# Substitutions in a minibinder against cytochrome c

The binder covered a mostly helical surface of a cytochrome c from Alcanivoracaceae. Glycines, alanines and phenylalanines lay there among charged and polar side chains, offering both nonpolar packing and partners for hydrogen bonds.

Target sequence: MKKVSLLIPVLAAGLLSACGKGPNEAAEYRESVFKATAWHFGTLGAMAKGEQPFDQAVFEEKAGIVADLSRLPWEGFTDAGSADGSHAKPAIWENRADFEGKAQDFQDAAAELAEMAGGADQQALFAQVGKVGETCRACHTEYRER

Starting binder, 74 residues: SAKEQALAFLEAEFQKVQKVINNTDDPDKINAAFDKFAADALEAFERFAGDDPEVQQAITKFYLDKLFDYMFNN

Predicted starting complex, target first:
Amino acid sequence: MKKVSLLIPVLAAGLLSACGKGPNEAAEYRESVFKATAWHFGTLGAMAKGEQPFDQAVFEEKAGIVADLSRLPWEGFTDAGSADGSHAKPAIWENRADFEGKAQDFQDAAAELAEMAGGADQQALFAQVGKVGETCRACHTEYRER
Amino acid sequence: SAKEQALAFLEAEFQKVQKVINNTDDPDKINAAFDKFAADALEAFERFAGDDPEVQQAITKFYLDKLFDYMFNN
Repeated sequence: MKKVSLLIPVLAAGLLSACGKGPNEAAEYRESVFKATAWHFGTLGAMAKGEQPFDQAVFEEKAGIVADLSRLPWEGFTDAGSADGSHAKPAIWENRADFEGKAQDFQDAAAELAEMAGGADQQALFAQVGKVGETCRACHTEYRER
Repeated sequence: SAKEQALAFLEAEFQKVQKVINNTDDPDKINAAFDKFAADALEAFERFAGDDPEVQQAITKFYLDKLFDYMFNN
């Protein structure tokens, strides 16, 4: 039997597979955008909680930044292979329409916050910060690994 | 006080959310529990806050603390 010659190629292929997986660029991109979003949204949250004094100009700036960032990560959700080694669950690609609906809810809520930031009273702004946070949580519960 | 009543109400309702999180990995059940808690926060505004900005902010802080703890630290 020629089993020894078959094993040599399999062992070499196995070793290359174990060593050959590099970083997932699409996953790194979307995670970087989400981290930047969390940074700026955190300032909005701190003001809404009364942990930082309300500052109209800073609120407007951060709301605009969050709205801009809210549009960016989705091109990083390419195919199911991009979930490997990332916080994204495979469920994204099994329930793509629901995932995209939740992504749109976040973008809409963030855009509304940015639009309100120049004129609405503080209670309305803080309620909208809560709504943006709700859209984040709804998506994370279903589609994000810890 | 109205603030104490609002926070006691929200604490009791969040204990129900925590029980769901502790007893299932089903994302639909966890999302339903958080959707209910969002409605509880709105109910707390209606029942306890009126036009009082201190009570409004206390409710907002409690809600956002629980939401962010789940999202970022849980």

Helix 2 of the binder lay mainly against the target's Arg137, Thr141 and Glu142, while helix 3 reached across from Ala48 and Lys49 to Gly133 and Arg137. Each step below was compared with its parent, the best design at that point. All structures and binding effects were predicted by computation, not measured.

## Step 1: K61Y and N74H

Binder Lys61, in helix 3, rested against the target's Lys49 and formed a salt bridge with Glu51, while the terminal Asn74 grazed Arg146. Substituting tyrosine and histidine, respectively, caused a large predicted loss. Tyr61 touched target Ala48, Lys49 and Gly50, but could not pair charges with Glu51. The missing salt bridge may have mattered, although neither substitution was tested alone.

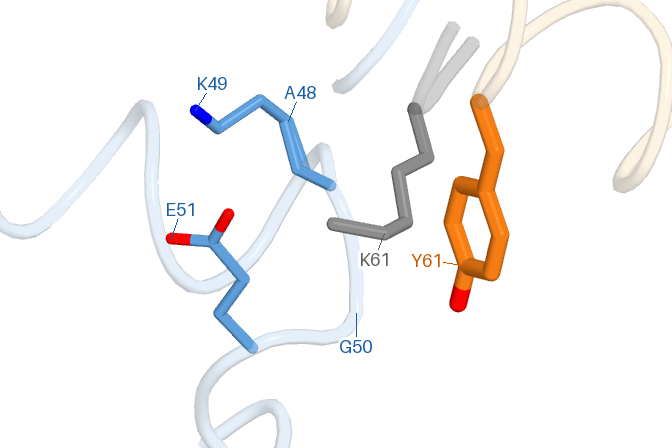
K61Y, with the old side chain in gray, the new one in orange, and target Ala48, Lys49, Gly50 and Glu51 in blue. Only one of the repeated predictions is pictured each time, with dashes for its possible hydrogen bonds; the text counts only contacts that most of the models share.

## Step 2: D28P and N31V

In binder helix 2, Asp28 sat near the target's similarly charged Glu142, and Asn31 hydrogen-bonded to Arg137, Thr141 and the Ala138 backbone. A predicted loss followed D28P and N31V. Pro28 made no lasting contact, and Val31 merely leaned on target Thr141. The forfeited hydrogen bonds may have outweighed any relief from repulsion, though proline could have carried its own cost.

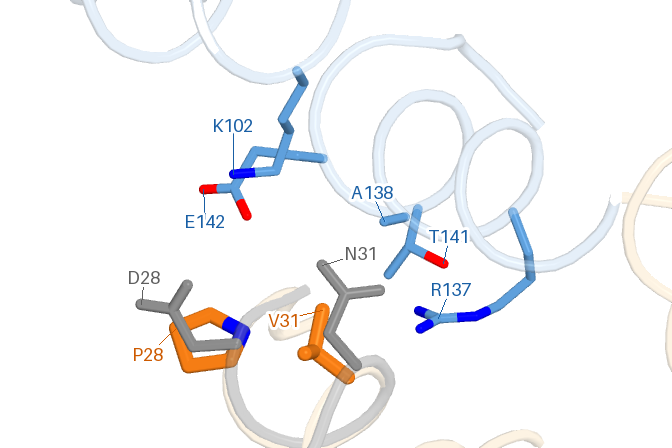
N31V and D28P beside target Arg137, Ala138, Thr141 and Glu142.

## Step 3: Q57N

Binder Gln57, in helix 3, lay against target Lys49 and Gly50. Shortening it to asparagine left predicted binding about the same. Asn57 hydrogen-bonded to target Gln123 instead, apparently an even exchange.

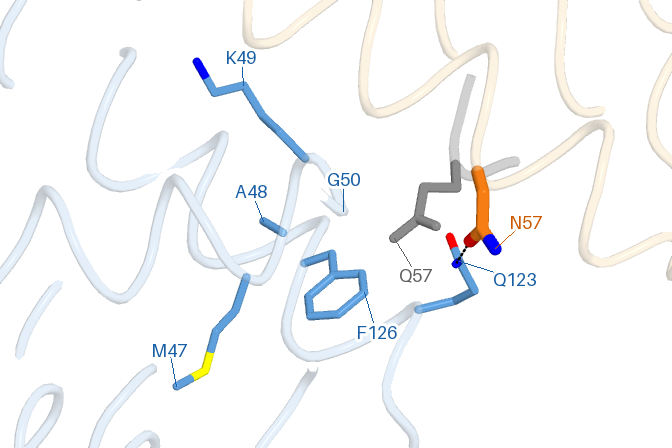
Q57N with target Lys49, Gly50 and Gln123.

## Step 4: L67N

Asparagine replaced binder Leu67, which met target Gly133 and Arg137 from helix 3. The prediction hardly moved. Asn67 hydrogen-bonded to Arg137 and the Gly133 backbone, suggesting that polar contacts could compensate for lost hydrophobic surface here.

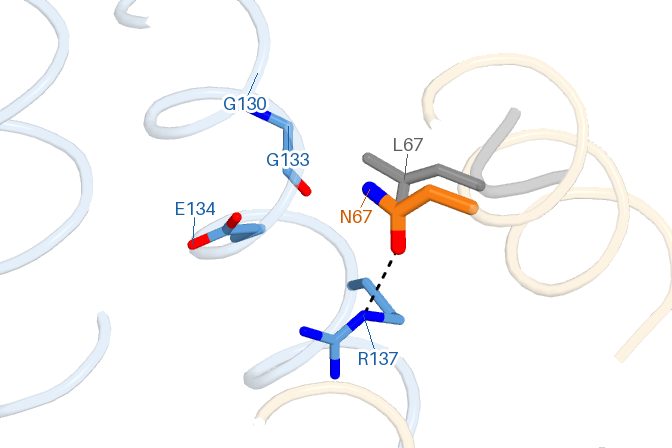
L67N facing target Gly133 and Arg137.

## Step 5: P27Y

Early in binder helix 2, Pro27 touched target Thr141 and Glu142. Tyrosine brought neither a predicted gain nor a loss. It kept both contacts and hydrogen-bonded to target Lys89, but binder Asn31 lost its hold on Thr141, perhaps cancelling the benefit.

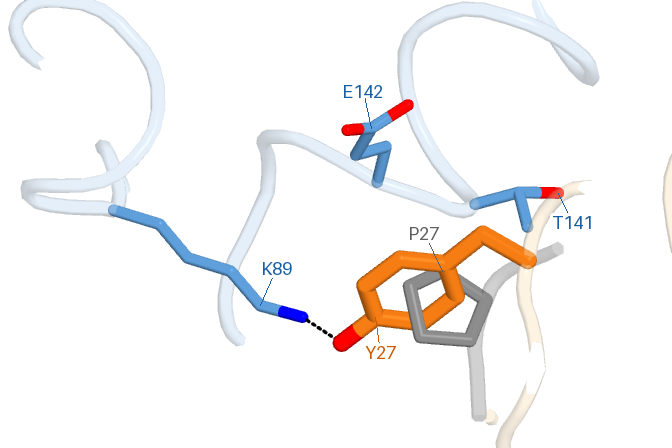
P27Y near target Lys89, Thr141 and Glu142.

## Step 6: N31Y and F72D

Tyrosine replaced binder Asn31, the hydrogen-bond partner of target Arg137, Ala138 and Thr141, and aspartate replaced binder Phe72, which had no stable target contact. The result was a predicted loss. Tyr31 lay against target Lys102 and Ala138 without those bonds, while Asp72 remained unengaged. As in step 2, suspicion fell on position 31, but the second substitution prevented a firm assignment.

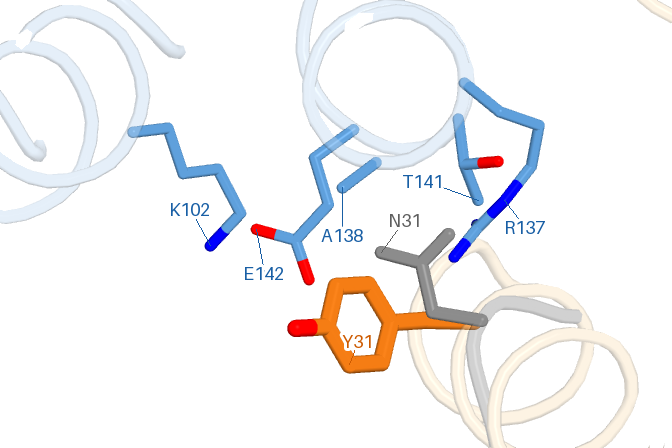
N31Y among target Lys102, Arg137, Ala138 and Thr141.

## Step 7: T60M

Thr60, in binder helix 3, contacted target Ala48. With methionine there, predicted binding was essentially unchanged. The longer side chain reached target Phe126, while binder Phe45 and Gln56 ceased packing against Gln123, so contact seemed to shift rather than grow.

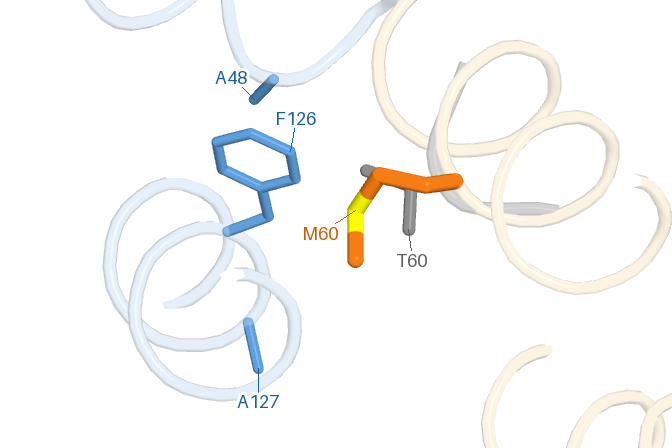
T60M with target Ala48, Phe126 and Ala127.

## Step 8: F34D

The ring of Phe34, in binder helix 2, lay against target Arg137. Exchanging it for aspartate was predicted to be neutral. Asp34 still touched the arginine and added a salt bridge, which plausibly made up for the ring. The starting design remained the parent.

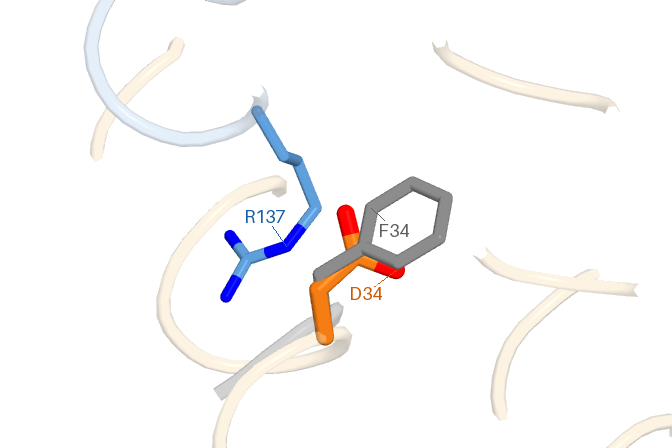
F34D beside target Arg137.

## Step 9: M71I

Late in binder helix 3, Met71 rested on target Cys136 and Arg137. Isoleucine produced a predicted gain and was carried forward. Ile71 kept both contacts, added Gly133 and made a backbone hydrogen bond to target His140. Glycine leaves a helix surface exposed, and the branched, less flexible isoleucine may have fitted it more closely. Contacts also shifted farther away, where binder Gln57 bonded to the target's Lys49 backbone.

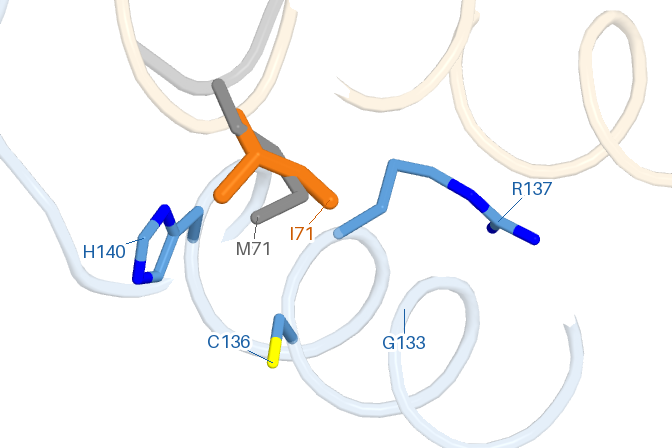
M71I against target Gly133, Cys136, Arg137 and His140.

## Step 10: A38S and Q56K

Binder Ala38, in helix 2, only brushed target Glu134, and Gln56, in helix 3, hydrogen-bonded to target Gln123. Together, A38S and Q56K made little predicted difference. Ser38 gained a hydrogen bond to Glu134 while Lys56 gave up the one to Gln123, so the effects may have cancelled.

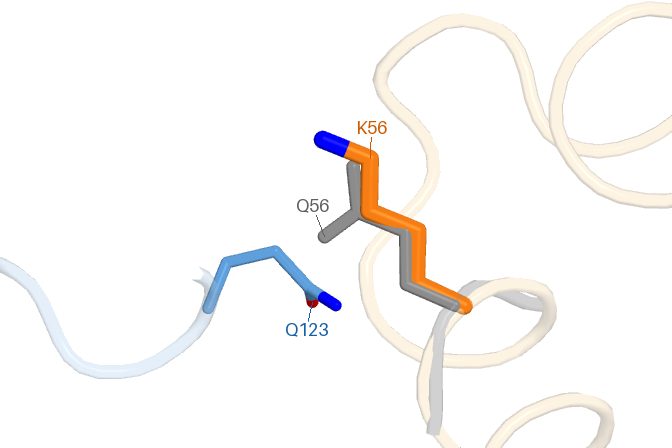
Q56K next to target Gln123.

## Step 11: F34W

Binder Phe34, still resting on target Arg137, was enlarged to tryptophan. A predicted gain made this variant the parent. Trp34 had the same partner, and binder Asn31 added packing against target Ala138. The broader, electron-rich ring probably suited the positive arginine better, although the contacts alone did not establish this.

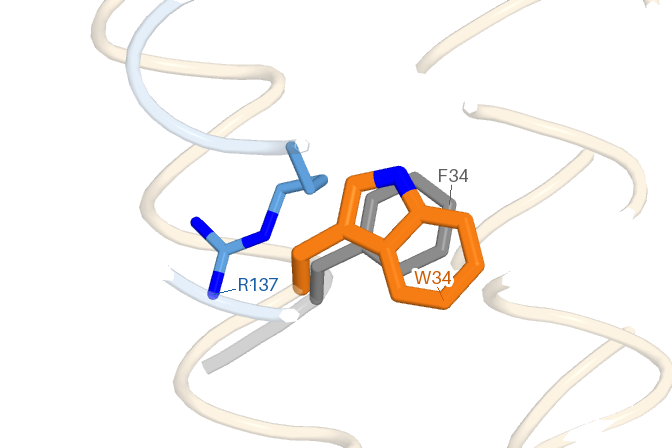
F34W beside target Arg137.

## Step 12: F45M and F72K

In this parent, binder Phe45 in helix 2 touched target Gln123, and binder Phe72 in helix 3 touched the target's Ala38. Combining F45M with F72K gave a predicted gain, and both were retained. Met45 and Lys72 only skimmed target Gln123 and Arg144, respectively, while binder Phe68 gained contact with Lys49. These contacts did not clearly explain the result, and neither substitution could be credited alone.

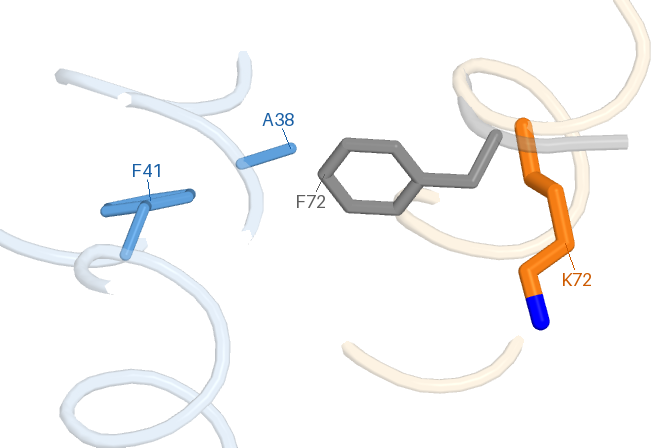
F72K with target Ala38 and Phe41.

## Step 13: N31H

Histidine took the place of binder Asn31, which still bonded to target Arg137, Ala138 and Thr141. Predicted binding held level. His31 hydrogen-bonded to Arg137 and Glu142, although binder Asp35 lost its salt bridge and binder Tyr63 its hydrogen bond. Unlike valine and tyrosine, histidine preserved hydrogen bonding at this position, which may explain why it was tolerated.

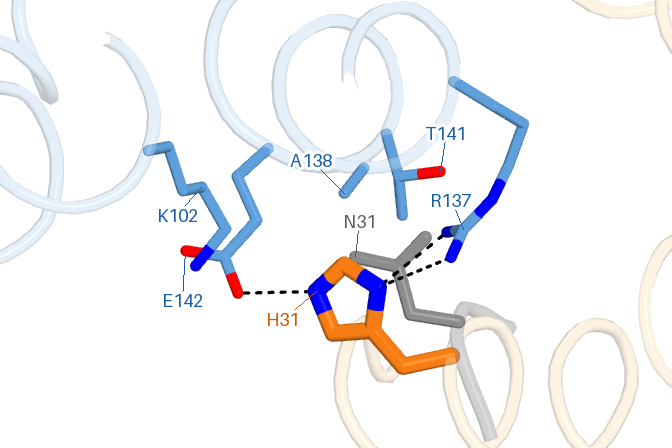
N31H among target Arg137, Ala138, Thr141 and Glu142.

## Step 14: L67P

Binder Leu67, lying over target Gly133 and Arg137, became proline. The predicted loss was large. Pro67 retained only the Arg137 contact. Because asparagine had been tolerated here, the likely cause was backbone distortion: proline lacks the amide hydrogen that a helix needs for its internal bonding.

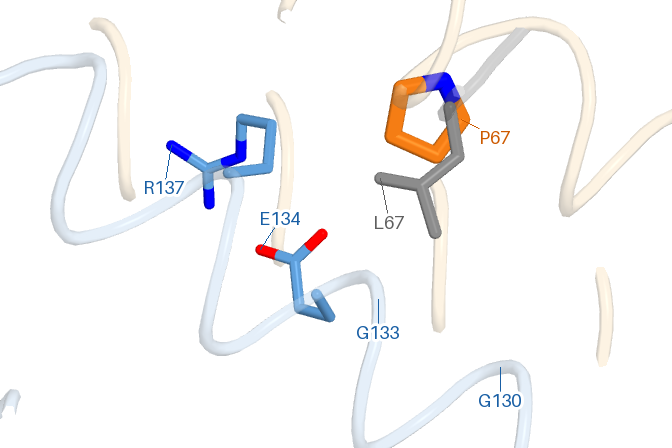
L67P facing target Gly133 and Arg137.

## Step 15: L64W

Leu64, midway along binder helix 3, nestled against target Ala48 and Lys49. Tryptophan led to a large predicted loss. It reached target Phe41, Val129 and Gly130 but left Ala48, and binder Phe68 lost contact with Lys49. Despite its wider reach, the ring was probably too bulky for the helix to seat well.

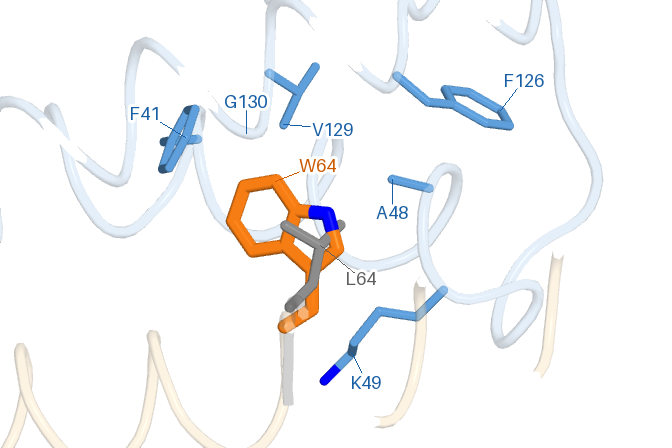
L64W amid target Phe41, Ala48, Lys49, Val129 and Gly130.

## Step 16: L64K

Lysine was next substituted for binder Leu64, against target Ala48 and Lys49. A steep predicted loss resulted. Lys64 kept both contacts and hydrogen-bonded to the target's Phe126 backbone, while binder Gln57 lost its bond to Ala48. Confining a positive charge beside Lys49 probably cost more than the new bond returned.

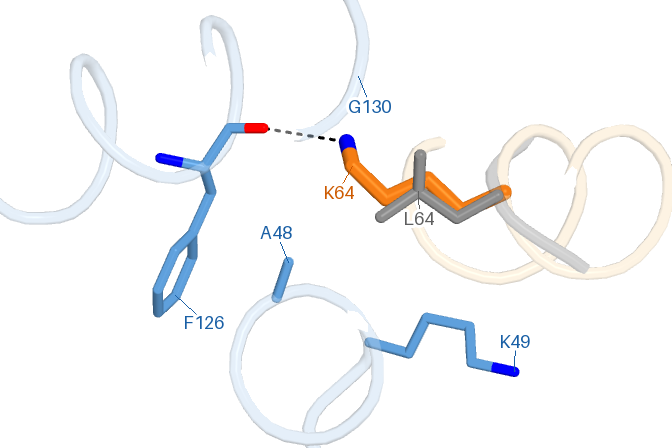
L64K with target Ala48, Lys49 and Phe126.

## Step 17: N74T

The binder's last residue, Asn74, bonded through its backbone to target Arg144. Threonine caused no appreciable predicted change. Thr74 kept that bond and added another to target His140, also through the backbone, suggesting that neither side chain contributed much.

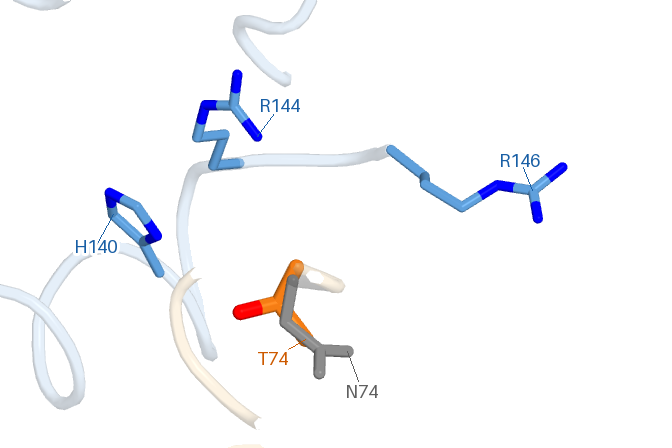
N74T near target His140, Arg144 and Arg146.

## Step 18: P27D and Q57T

Binder Pro27 touched target Thr141 and Glu142, and binder Gln57 bonded to the backbone of Ala48 and Lys49. With P27D and Q57T, the prediction roughly matched the parent's. Asp27 kept proline's partners, whereas Thr57 lost the hydrogen bonds. New contacts elsewhere, including binder Thr60 against target Ala48, may have compensated.

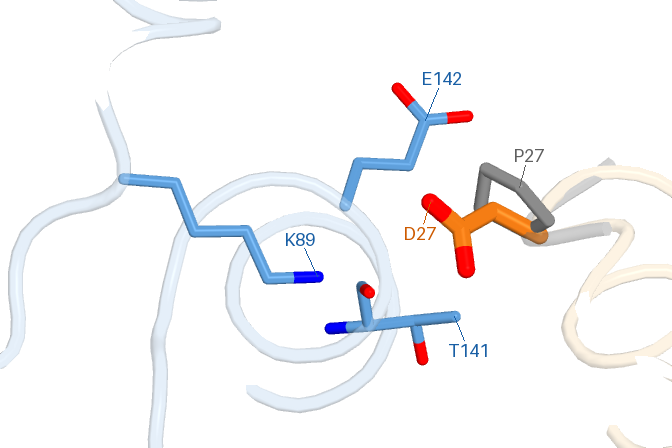
P27D near target Lys89, Thr141 and Glu142.

## Step 19: F62I and N73Q

In binder helix 3, Phe62 had no persistent target contact, and the Asn73 backbone bonded to target Arg146. The pair F62I and N73Q was neutral in the prediction. Ile62 stayed off the interface and Gln73 only grazed Arg146, hinting that this peripheral bond mattered little.

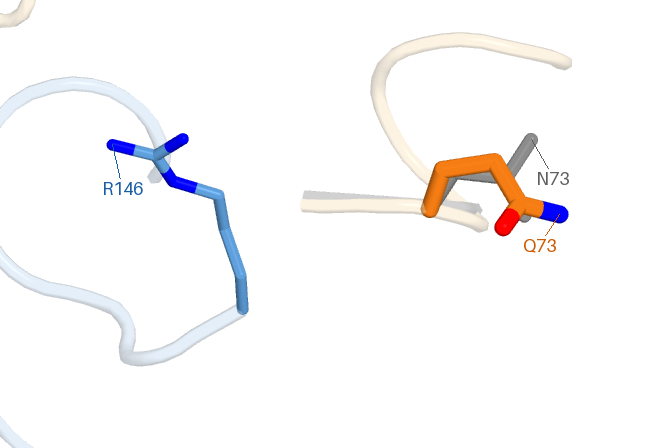
N73Q beside target Arg146.

## The best design and what the target favored

The best design came from step 12 and carried F34W, F45M, M71I and F72K. It showed a large predicted gain over the start, with a confidently modelled interface.

Final sequence: SAKEQALAFLEAEFQKVQKVINNTDDPDKINAAWDKFAADALEAMERFAGDDPEVQQAITKFYLDKLFDYIKNN

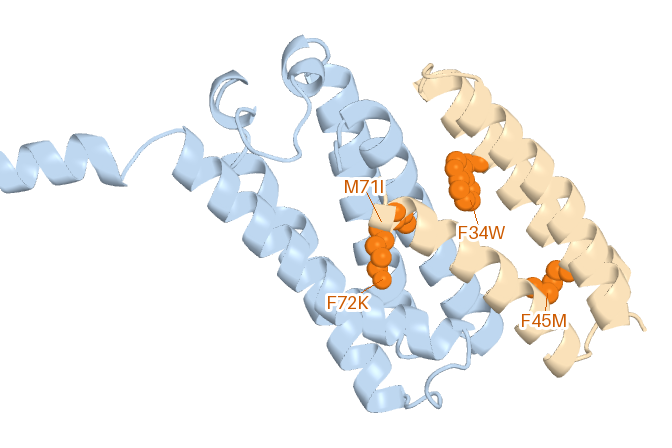
The final complex, with the target in pale blue, the binder in pale orange and side chains that differ from the start as orange spheres.

The predictions favored a binder that surrounded target Arg137, with a broad aromatic ring at binder position 34 and branched, nonpolar isoleucine at 71. Position 31 appeared to need a hydrogen-bonding side chain, asparagine or histidine, and position 67 accepted leucine or asparagine. Binder Asp35 and Tyr70 also met the arginine, and Tyr63 met Glu134, but these were never varied.

Around target Ala48, Lys49 and Glu51, the predictions favored moderately sized, uncharged leucine at binder position 64 and, less certainly, lysine at 61, alongside the unvaried Asp65 and Phe68. Binder Met45 and Lys72 were supported only as a pair, while positions 27, 57 and 60 tolerated the alternatives tried. The changes to avoid were proline at 67, a bulky ring or positive charge at 64, and probably any that removed the hydrogen bonds at 31 or the salt bridge at 61.